The target was a PurM-like C-terminal domain-containing protein from Lachnospiraceae. Its site was a surface of helices and neighboring loops, with aromatic and aliphatic side chains among charged ones.

Target sequence: MKKYIIFCGYAGLKGSLILAERYYDDLCRYFNKIYLESIKKHIGDCGYYGRYLSPIYNDRADERPVNINNIFAGFSGEMVDVAEGGVLKALYMYAKSRNCGFEIEIKKISTIQICIEICEYFGINIYRLLSEGKIIISEDPISDCNYLNKNGVFAQIIGNLTQNYDKLIMDKENIEFVNRPVQDEIFKVINDEREDTVGN

The starting design, an 87-residue minibinder: SLEDEFLGDIDEDSLSDDQKERLEEIRGRLENIEMMLAAVEHIREYKDRPFKFKDRYKDNDEKEIKQFLAYIEYNLGEVRELLEQLR

Computed backbone of the complex, before any changes:
């Protein structure tokens, strides 16, 4: 059976929150303060899995996760945490452990605009940035995504596994290889070298 | 502020417990509207930022603005309905 890849959560959200807090004063020079602060308010009860910009995380109970552990316990397929190294590290390590490859569509990997802007400000790759998310391997991805989203876990089908060893990002006509992960992108910023070189 | 504009004439001391709950929902929705308006303004002025977006993000700003505007309209509708219930 063909196996599909579902991503639950938002690329680099946890790392972006950390950077927004640590470098708040610097970011306020270029970011609207209300917008920058809103990232925490709108994550919802499930933390890093809820719908971004849900005006109803206090509006309708059916749009919030009831119990995140119970929601994930219902899946028989493999699940992988997305954490240090971001979604690309999680995918790489999973595929390596299974002697397989994958094809993912980069634009289907869920992102939040403010997180993209924070990452671009610091010159780091959001897809290799610390997250709190899950990868679910599914043979019935439409049904699994519908279930997750109905229970308040934002989920997207981002691609599929392959039987070769190539780990590919697809963006229309462009194909890129996902290279072996090195270190989380957050360490390009918080190792104090950037603060020293920016000055006061 | 939006709160003053929508709620400035309401006497909170005259409200029942149920009406106070509705008032708190209105406040939360107005706060969300203010946030989303700030987001739209921020995104529309992104060219003043000290960085340049990669090509893969070119359409994200238009998508986010459309989503914010839709949520603003939805929340305004809910606020107006809730205000009619406070009569």
């Amino acid at each position: 059976m063909k196996k599909y890849i579902i991503f639950c959560g938002y690329a680099g959200l946890k790392g972006s929150l950390i950077l927004a807090e640590r470098y708040y004063d610097d970011l306020c020079r270029y970011f609207n303060k209300i917008y920058l602060e809103s990232i925490k308010k709108h994550i919802g009860d499930c933390g890093y899995y809820g719908r971004y910009l849900s005006p109803i995380y206090n509006d309708r109970a059916d749009e919030r996760p009831v119990n995140i552990n119970n929601i994930f316990a219902g899946f028989s397929g493999e699940m992988v945490d997305v954490a240090e190294g971001g979604v690309l590290k999680a995918l790489y390590m999973y595929a390596k452990s299974r002697n397989c490859g994958f094809e993912i569509e980069i634009k289907k990997i869920s992102t939040i605009q403010i997180c993209i802007e924070i990452c671009e400000y610091f010159g780091i790759n959001i897809y290799r940035l610390l997250s709190e998310g899950k990868i679910i391997i599914s043979e019935d991805p439409i049904s699994d995504c519908n279930y997750l989203n109905k229970n308040g876990v934002f989920a997207q089908i981002i691609g599929n596994l392959t039987q070769n060893y190539d780990k590919l990002i697809m963006d229309k006509e462009n194909i890129e290889f996902v290279n072996r992960p090195v270190q989380d992108e957050i360490f390009k910023v918080i190792n104090d070298e950037r603060e020293d070189t920016v000055g006061n | 502020s939006l709160e003053d504009e929508f709620l400035g004439d309401i006497d909170e001391d005259s409200l029942s417990d149920d009406q106070k709950e509705r008032l708190e929902e209105i406040r939360g929705r107005l706060e969300n509207i203010e946030m989303m308006l700030a987001a739209v303004e921020h995104i529309r002025e992104y060219k003043d930022r000290p960085f340049k977006f990669k090509d893969r993000y070119k359409d994200n700003d238009e998508k986010e603005i459309k989503q914010f505007l839709a949520y603003i309209e939805y929340n305004l509708g809910e606020v107006r309905e809730l205000l009619e219930q406070l009569r």

The binder met the target through its second and third helices and the loop between them. All structures and changes in binding described here were computed, and none was measured experimentally.

The first variant was E25D+N32D+Y71N. In the binder's second helix, Glu25 had no lasting contact and Asn32 grazed target Tyr57; in the third, Tyr71 lay against target Leu53 and Pro55. The variant ranked higher than the start, and all three changes were kept. Asp32 formed a salt bridge with target Lys41, while Asp25 and Asn71 had no steady partners. The charge pair may have helped, but its effect was not isolated.

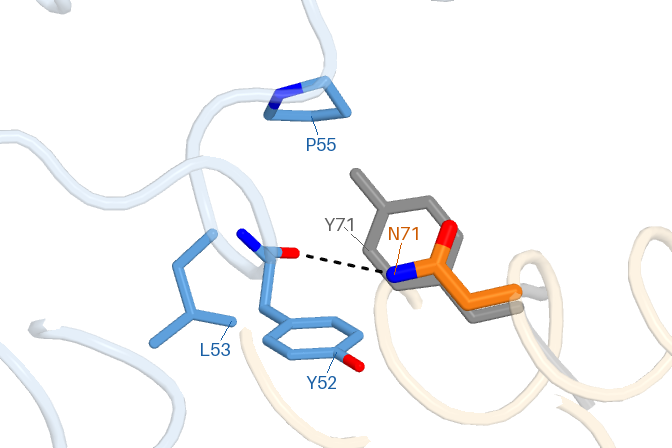
Y71N, with the old side chain gray, the new one orange, and target Tyr52, Leu53 and Pro55 blue. Each close-up shows one of several predicted models, with close polar atoms joined by dashes; only those that persist from model to model count as bonds in the text.

A38F enlarged a second-helix alanine that rested on target Ile34. The variant ranked far lower than the best design so far. The model could not place the binder with confidence, which suggested that there was no room for a ring where the helix approached the target so closely.

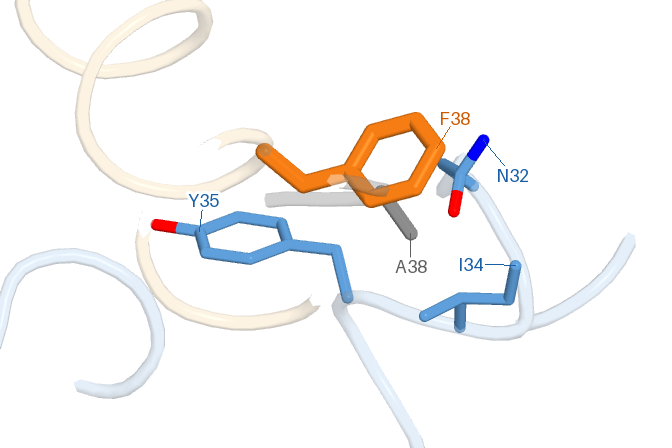
A38F beside target Asn32, Ile34 and Tyr35.

I43Y+F51K changed binder Ile43, which touched target Tyr35 and Gln113, and the loop residue Phe51, which touched target Glu120. Predicted binding was reduced. The binder shifted, its Tyr43 kept only the Gln113 contact, and Lys51 found no steady partner. Either change could have disturbed the nonpolar packing around the end of the second helix.

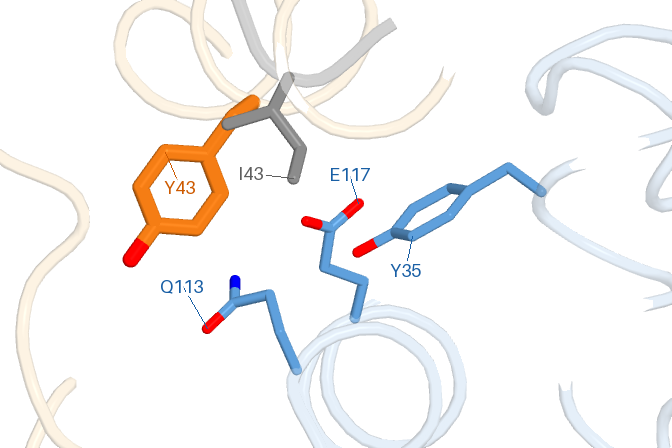
I43Y with target Tyr35, Gln113 and Glu117.

E34I replaced a second-helix glutamate that only brushed target Ile34. Predicted binding was essentially unchanged, and the change was not kept. The new isoleucine made no lasting contact, so its hydrophobic surface probably went unused.

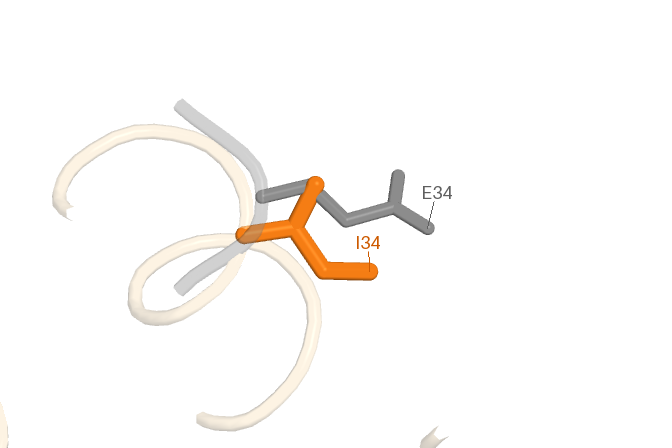
E34I, with no target residue near enough to be drawn.

F51Y added a hydroxyl to the loop ring that lay against target Glu120. The variant ranked about level with the best design so far, and phenylalanine stayed. Tyr51 hydrogen-bonded to target Glu117 and packed against Glu120 and Tyr121, while binder Arg56 lost touch with target Lys107. The new bond may only have repaid the cost of taking polar groups out of water.

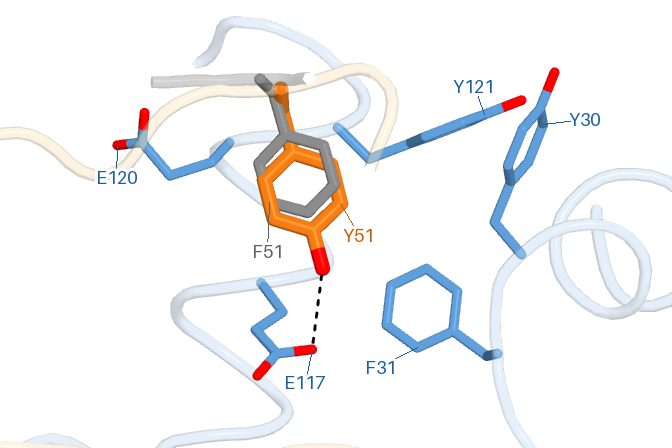
F51Y among target Tyr30, Phe31, Glu117, Glu120 and Tyr121.

M35W+D61Y introduced two aromatic residues. Met35, in the second helix, had packed against target Ile34 and Ser38, and Asp61, in the third, had scarcely reached target Gln113. The calculation favored the pair, and both were carried forward. Trp35 spread over target Ser38, His42 and Ile43, and Tyr61 rested on target Gln113. Binder Arg56 and Asp59 gained salt bridges to target Asp171 and Lys107, respectively, although the bridge to target Lys41 was lost. The broad indole plausibly buried more surface, but this variant could not divide the credit.

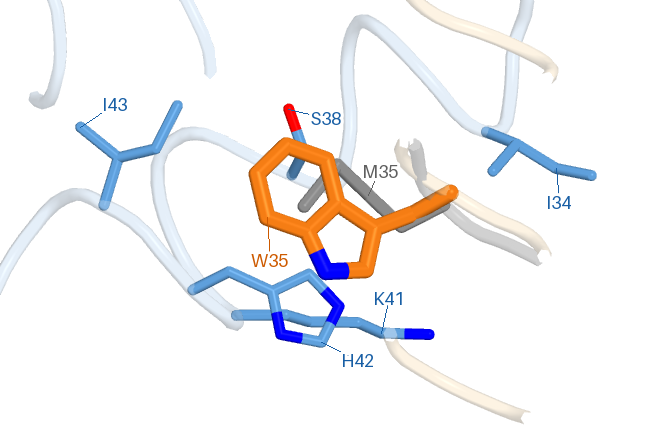
M35W near target Ile34, Ser38, Lys41, His42 and Ile43.

E31T+Y46K+R56L altered three contacting residues. Binder Glu31 had touched target His42, Tyr46 had packed against target Glu117 and hydrogen-bonded to Glu120, and Arg56 had met target Ile106 and Asp171. By the model, this variant was less likely to bind. The binder moved, leaving Thr31 just within reach of target Lys41, Lys46 on target Tyr30 and Leu56 on target Tyr127. Losing two polar links to acidic side chains was a likely cost.

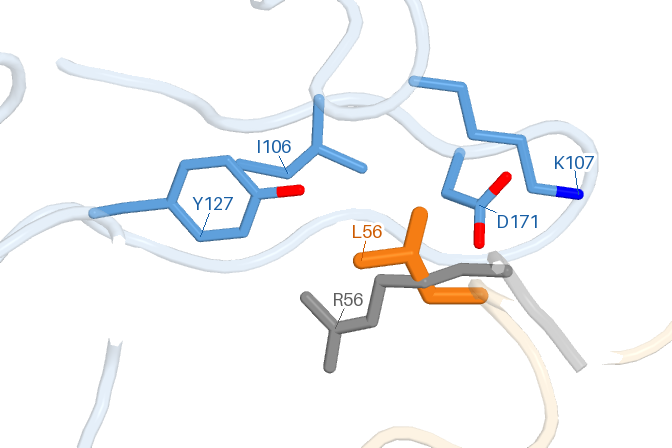
R56L with target Ile106, Lys107, Tyr127 and Asp171.

D32E+N60D lengthened binder Asp32, by then paired with target Arg60, and placed a charge at Asn60, a third-helix residue that hydrogen-bonded to target Gln113 and touched Ile116. Predicted binding was sharply reduced, and no reliable placement emerged. Aspartate lacks the hydrogen-bond donor of asparagine and is costly to bury beside an isoleucine, though the longer Glu32 could also have been responsible.

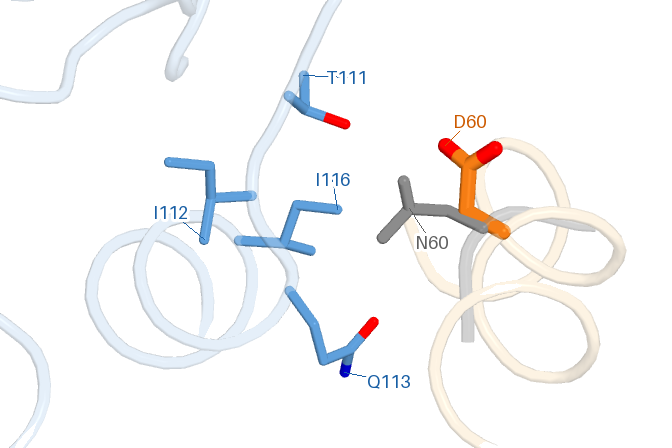
N60D beside target Thr111, Ile112, Gln113 and Ile116.

F68V+E78D shortened two third-helix residues: Phe68, which leaned on target Leu53, and Glu78, which had no steady contact. The calculation strongly disfavored the variant. Val68 hardly reached the leucine, and Asp78 remained free. Lost hydrophobic packing seemed the likelier cause, although both replacements also tend to form helices less readily.

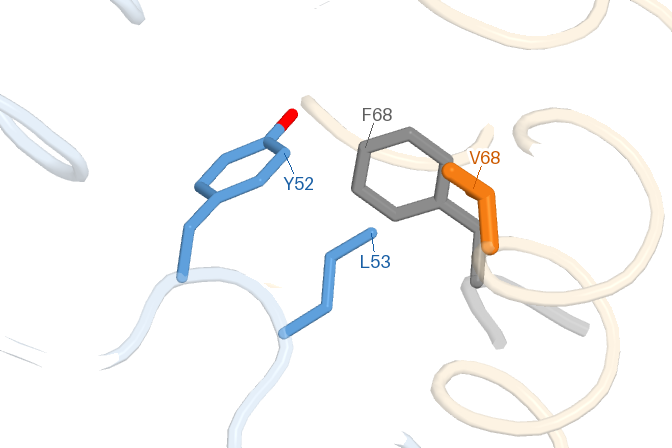
F68V next to target Tyr52 and Leu53.

R56G+N71M removed the binder arginine that engaged target Ile106 and Asp171 and replaced Asn71, which skimmed target Leu53, Pro55 and Ile56. It ranked lower than the best design so far. Met71 packed along target Leu53, Ser54, Pro55 and Asn58, but Gly56 merely grazed target Lys107. The lost salt bridge, or the flexibility of glycine in a helix, may have outweighed the added packing.

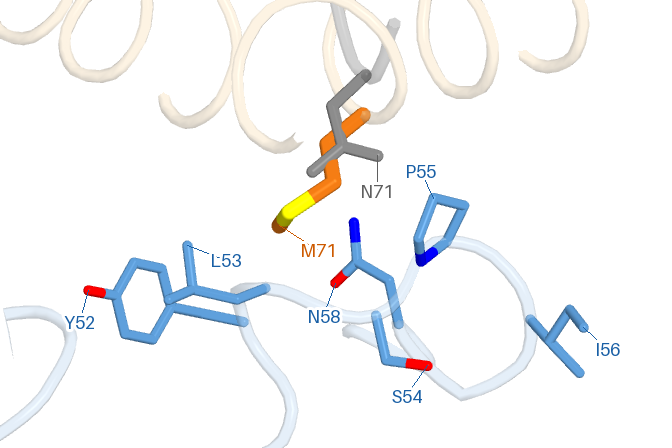
N71M along target Leu53, Ser54, Pro55 and Asn58.

W35Y put a smaller aromatic residue in place of the tryptophan covering target Ser38, His42 and Ile43. Predicted binding was greatly reduced. The tyrosine touched target Ser38 and Lys41 instead, and contacts made by binder Glu31, Asp32 and Glu64 were lost. This patch apparently needed the size and shape of the indole, beyond aromatic character alone.

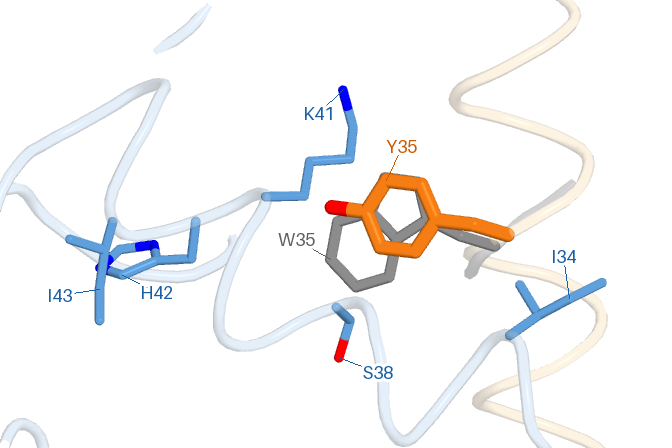
W35Y near target Ser38, Lys41, His42 and Ile43.

W35V+H42M+N60W replaced the same tryptophan, the asparagine bonded to target Gln113, and binder His42. That second-helix histidine had nestled against target Phe31, Asn32 and Tyr35, hydrogen-bonding to Glu117 and the Asn32 backbone. The variant ranked much lower. In the shifted complex, Val35 touched target Ser38 and Lys41, Met42 kept the packing without the hydrogen bonds, and Trp60 met only target Ile116. Reduced coverage and missing polar bonds could both have contributed.

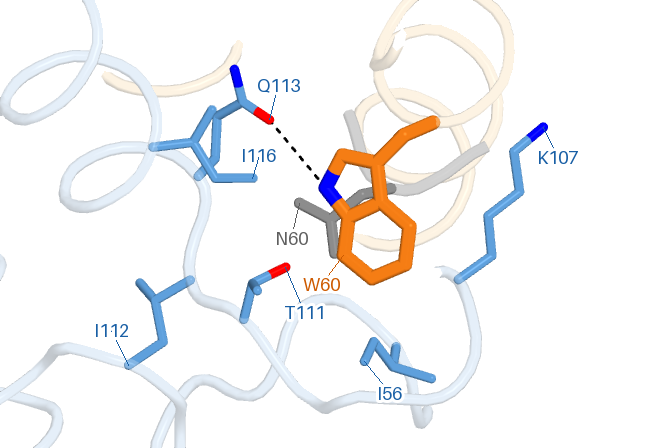
N60W among target Ile56, Lys107, Gln113 and Ile116.

W35Q+A39F+E64Y changed binder Trp35 together with Ala39, which sat against target Tyr35, and Glu64, a third-helix residue that touched target Leu53 and hydrogen-bonded to Tyr52 and the Gln113 backbone. The model judged this variant far less likely to bind. It gave no dependable arrangement of the two proteins, so contacts could not show which change mattered.

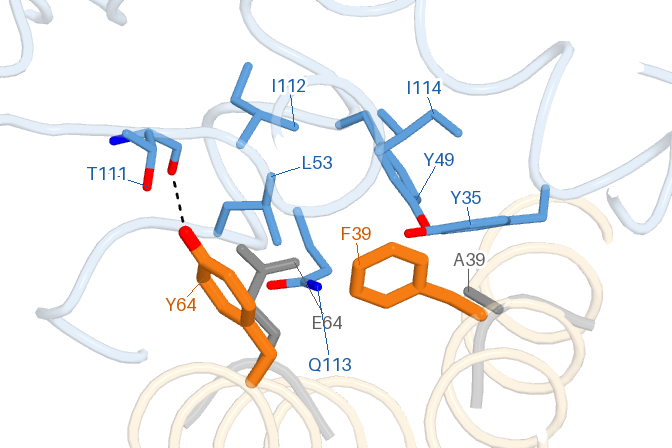
E64Y and A39F with target Tyr35, Tyr49, Leu53 and Gln113.

Y61A trimmed away the third-helix ring that rested on target Gln113. Predicted binding was greatly improved, and this became the best design so far. Ala61 made only glancing contact with the glutamine. Elsewhere, binder His42 and Phe51 gained packing against target Tyr30, as did binder Tyr46 against target Glu120, although the histidine lost its bond to the target Asn32 backbone. The smaller residue may have let the binder settle more closely. In hindsight, the gain from M35W+D61Y probably owed more to the tryptophan.

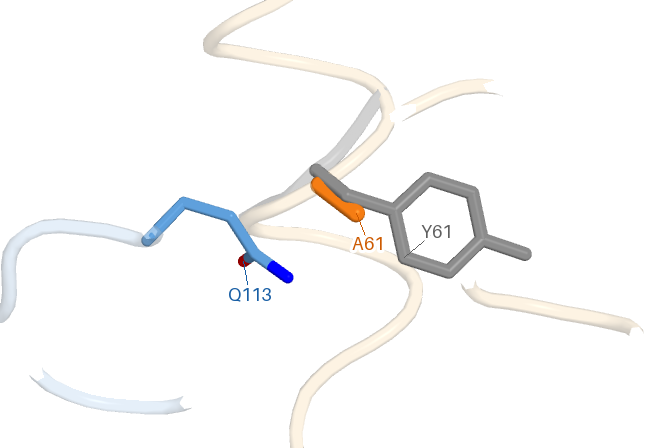
Y61A beside target Gln113.

I43F+E64D enlarged the binder isoleucine touching target Tyr35 and Gln113 and shortened the glutamate spanning target Tyr52, Leu53 and Gln113. The pair was strongly disfavored by the calculation. Phe43 kept the same partners, whereas Asp64 held on to target Gln113 but lost Tyr52 and Leu53. Aspartate was probably too short to span them, though crowding by the new ring could not be excluded.

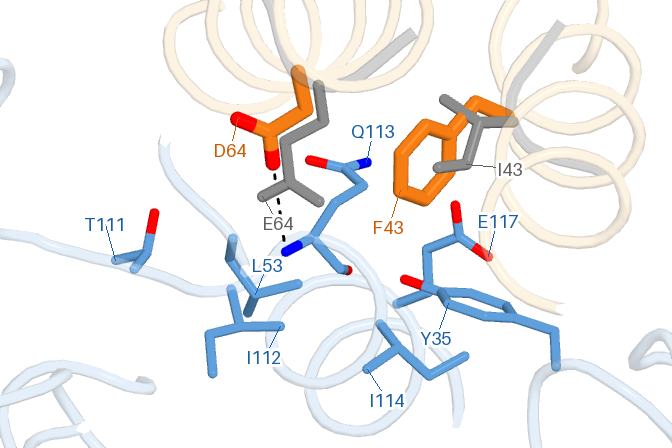
E64D and I43F with target Tyr35, Leu53, Gln113 and Glu117.

H42V replaced the binder histidine that packed against target Tyr30, Phe31 and Tyr35 and hydrogen-bonded to Glu117. The variant ranked far lower. Val42 touched only target Asn32 and Tyr35, and binder Tyr46 lost its hydrogen bond to target Glu120. A flat, polar ring seemed suited to this mix of aromatic and acidic neighbors in a way that valine was not.

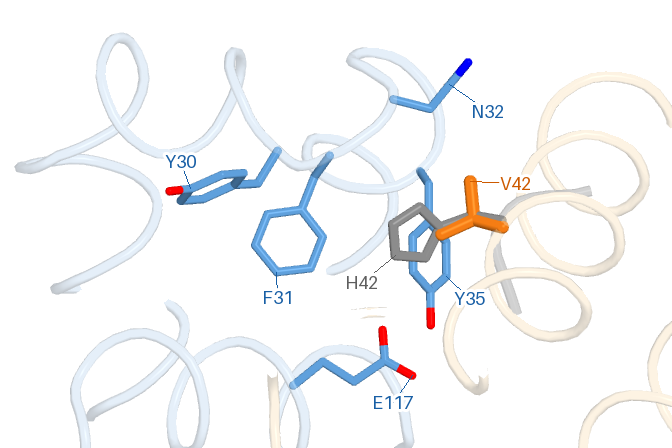
H42V among target Tyr30, Phe31, Asn32, Tyr35 and Glu117.

The best design overall carried E25D+N32D+M35W+D61A+Y71N relative to the start and ranked far higher, with a confidently predicted interface.

Final sequence: SLEDEFLGDIDEDSLSDDQKERLEDIRGRLEDIEWMLAAVEHIREYKDRPFKFKDRYKDNAEKEIKQFLANIEYNLGEVRELLEQLR

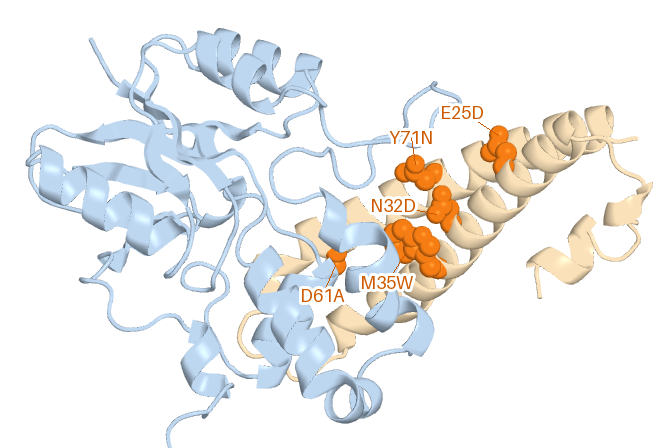
The whole final complex, with the target pale blue, the binder pale orange, and side chains that differ from the start as orange spheres.

For this target, the predictions favored a second helix with tryptophan at binder position 35 to cover target Ser38, His42 and Ile43, a small residue at 38 against target Ile34, and histidine at 42 to join aromatic packing with a hydrogen bond to target Glu117. In the third helix, they much preferred alanine to tyrosine at 61. Evidence from combined changes, and therefore less certain, supported keeping binder Ala39 small, Ile43 and Phe68 hydrophobic, Tyr46 and Asn60 able to hydrogen-bond, Arg56 paired with target Asp171, and Glu64 long enough to link target Tyr52 and Gln113. Either phenylalanine or tyrosine served at binder position 51. The calculations weighed against bulky rings at 38 and 61, smaller residues at 35, and changes that stripped hydrogen bonds from the center of the interface.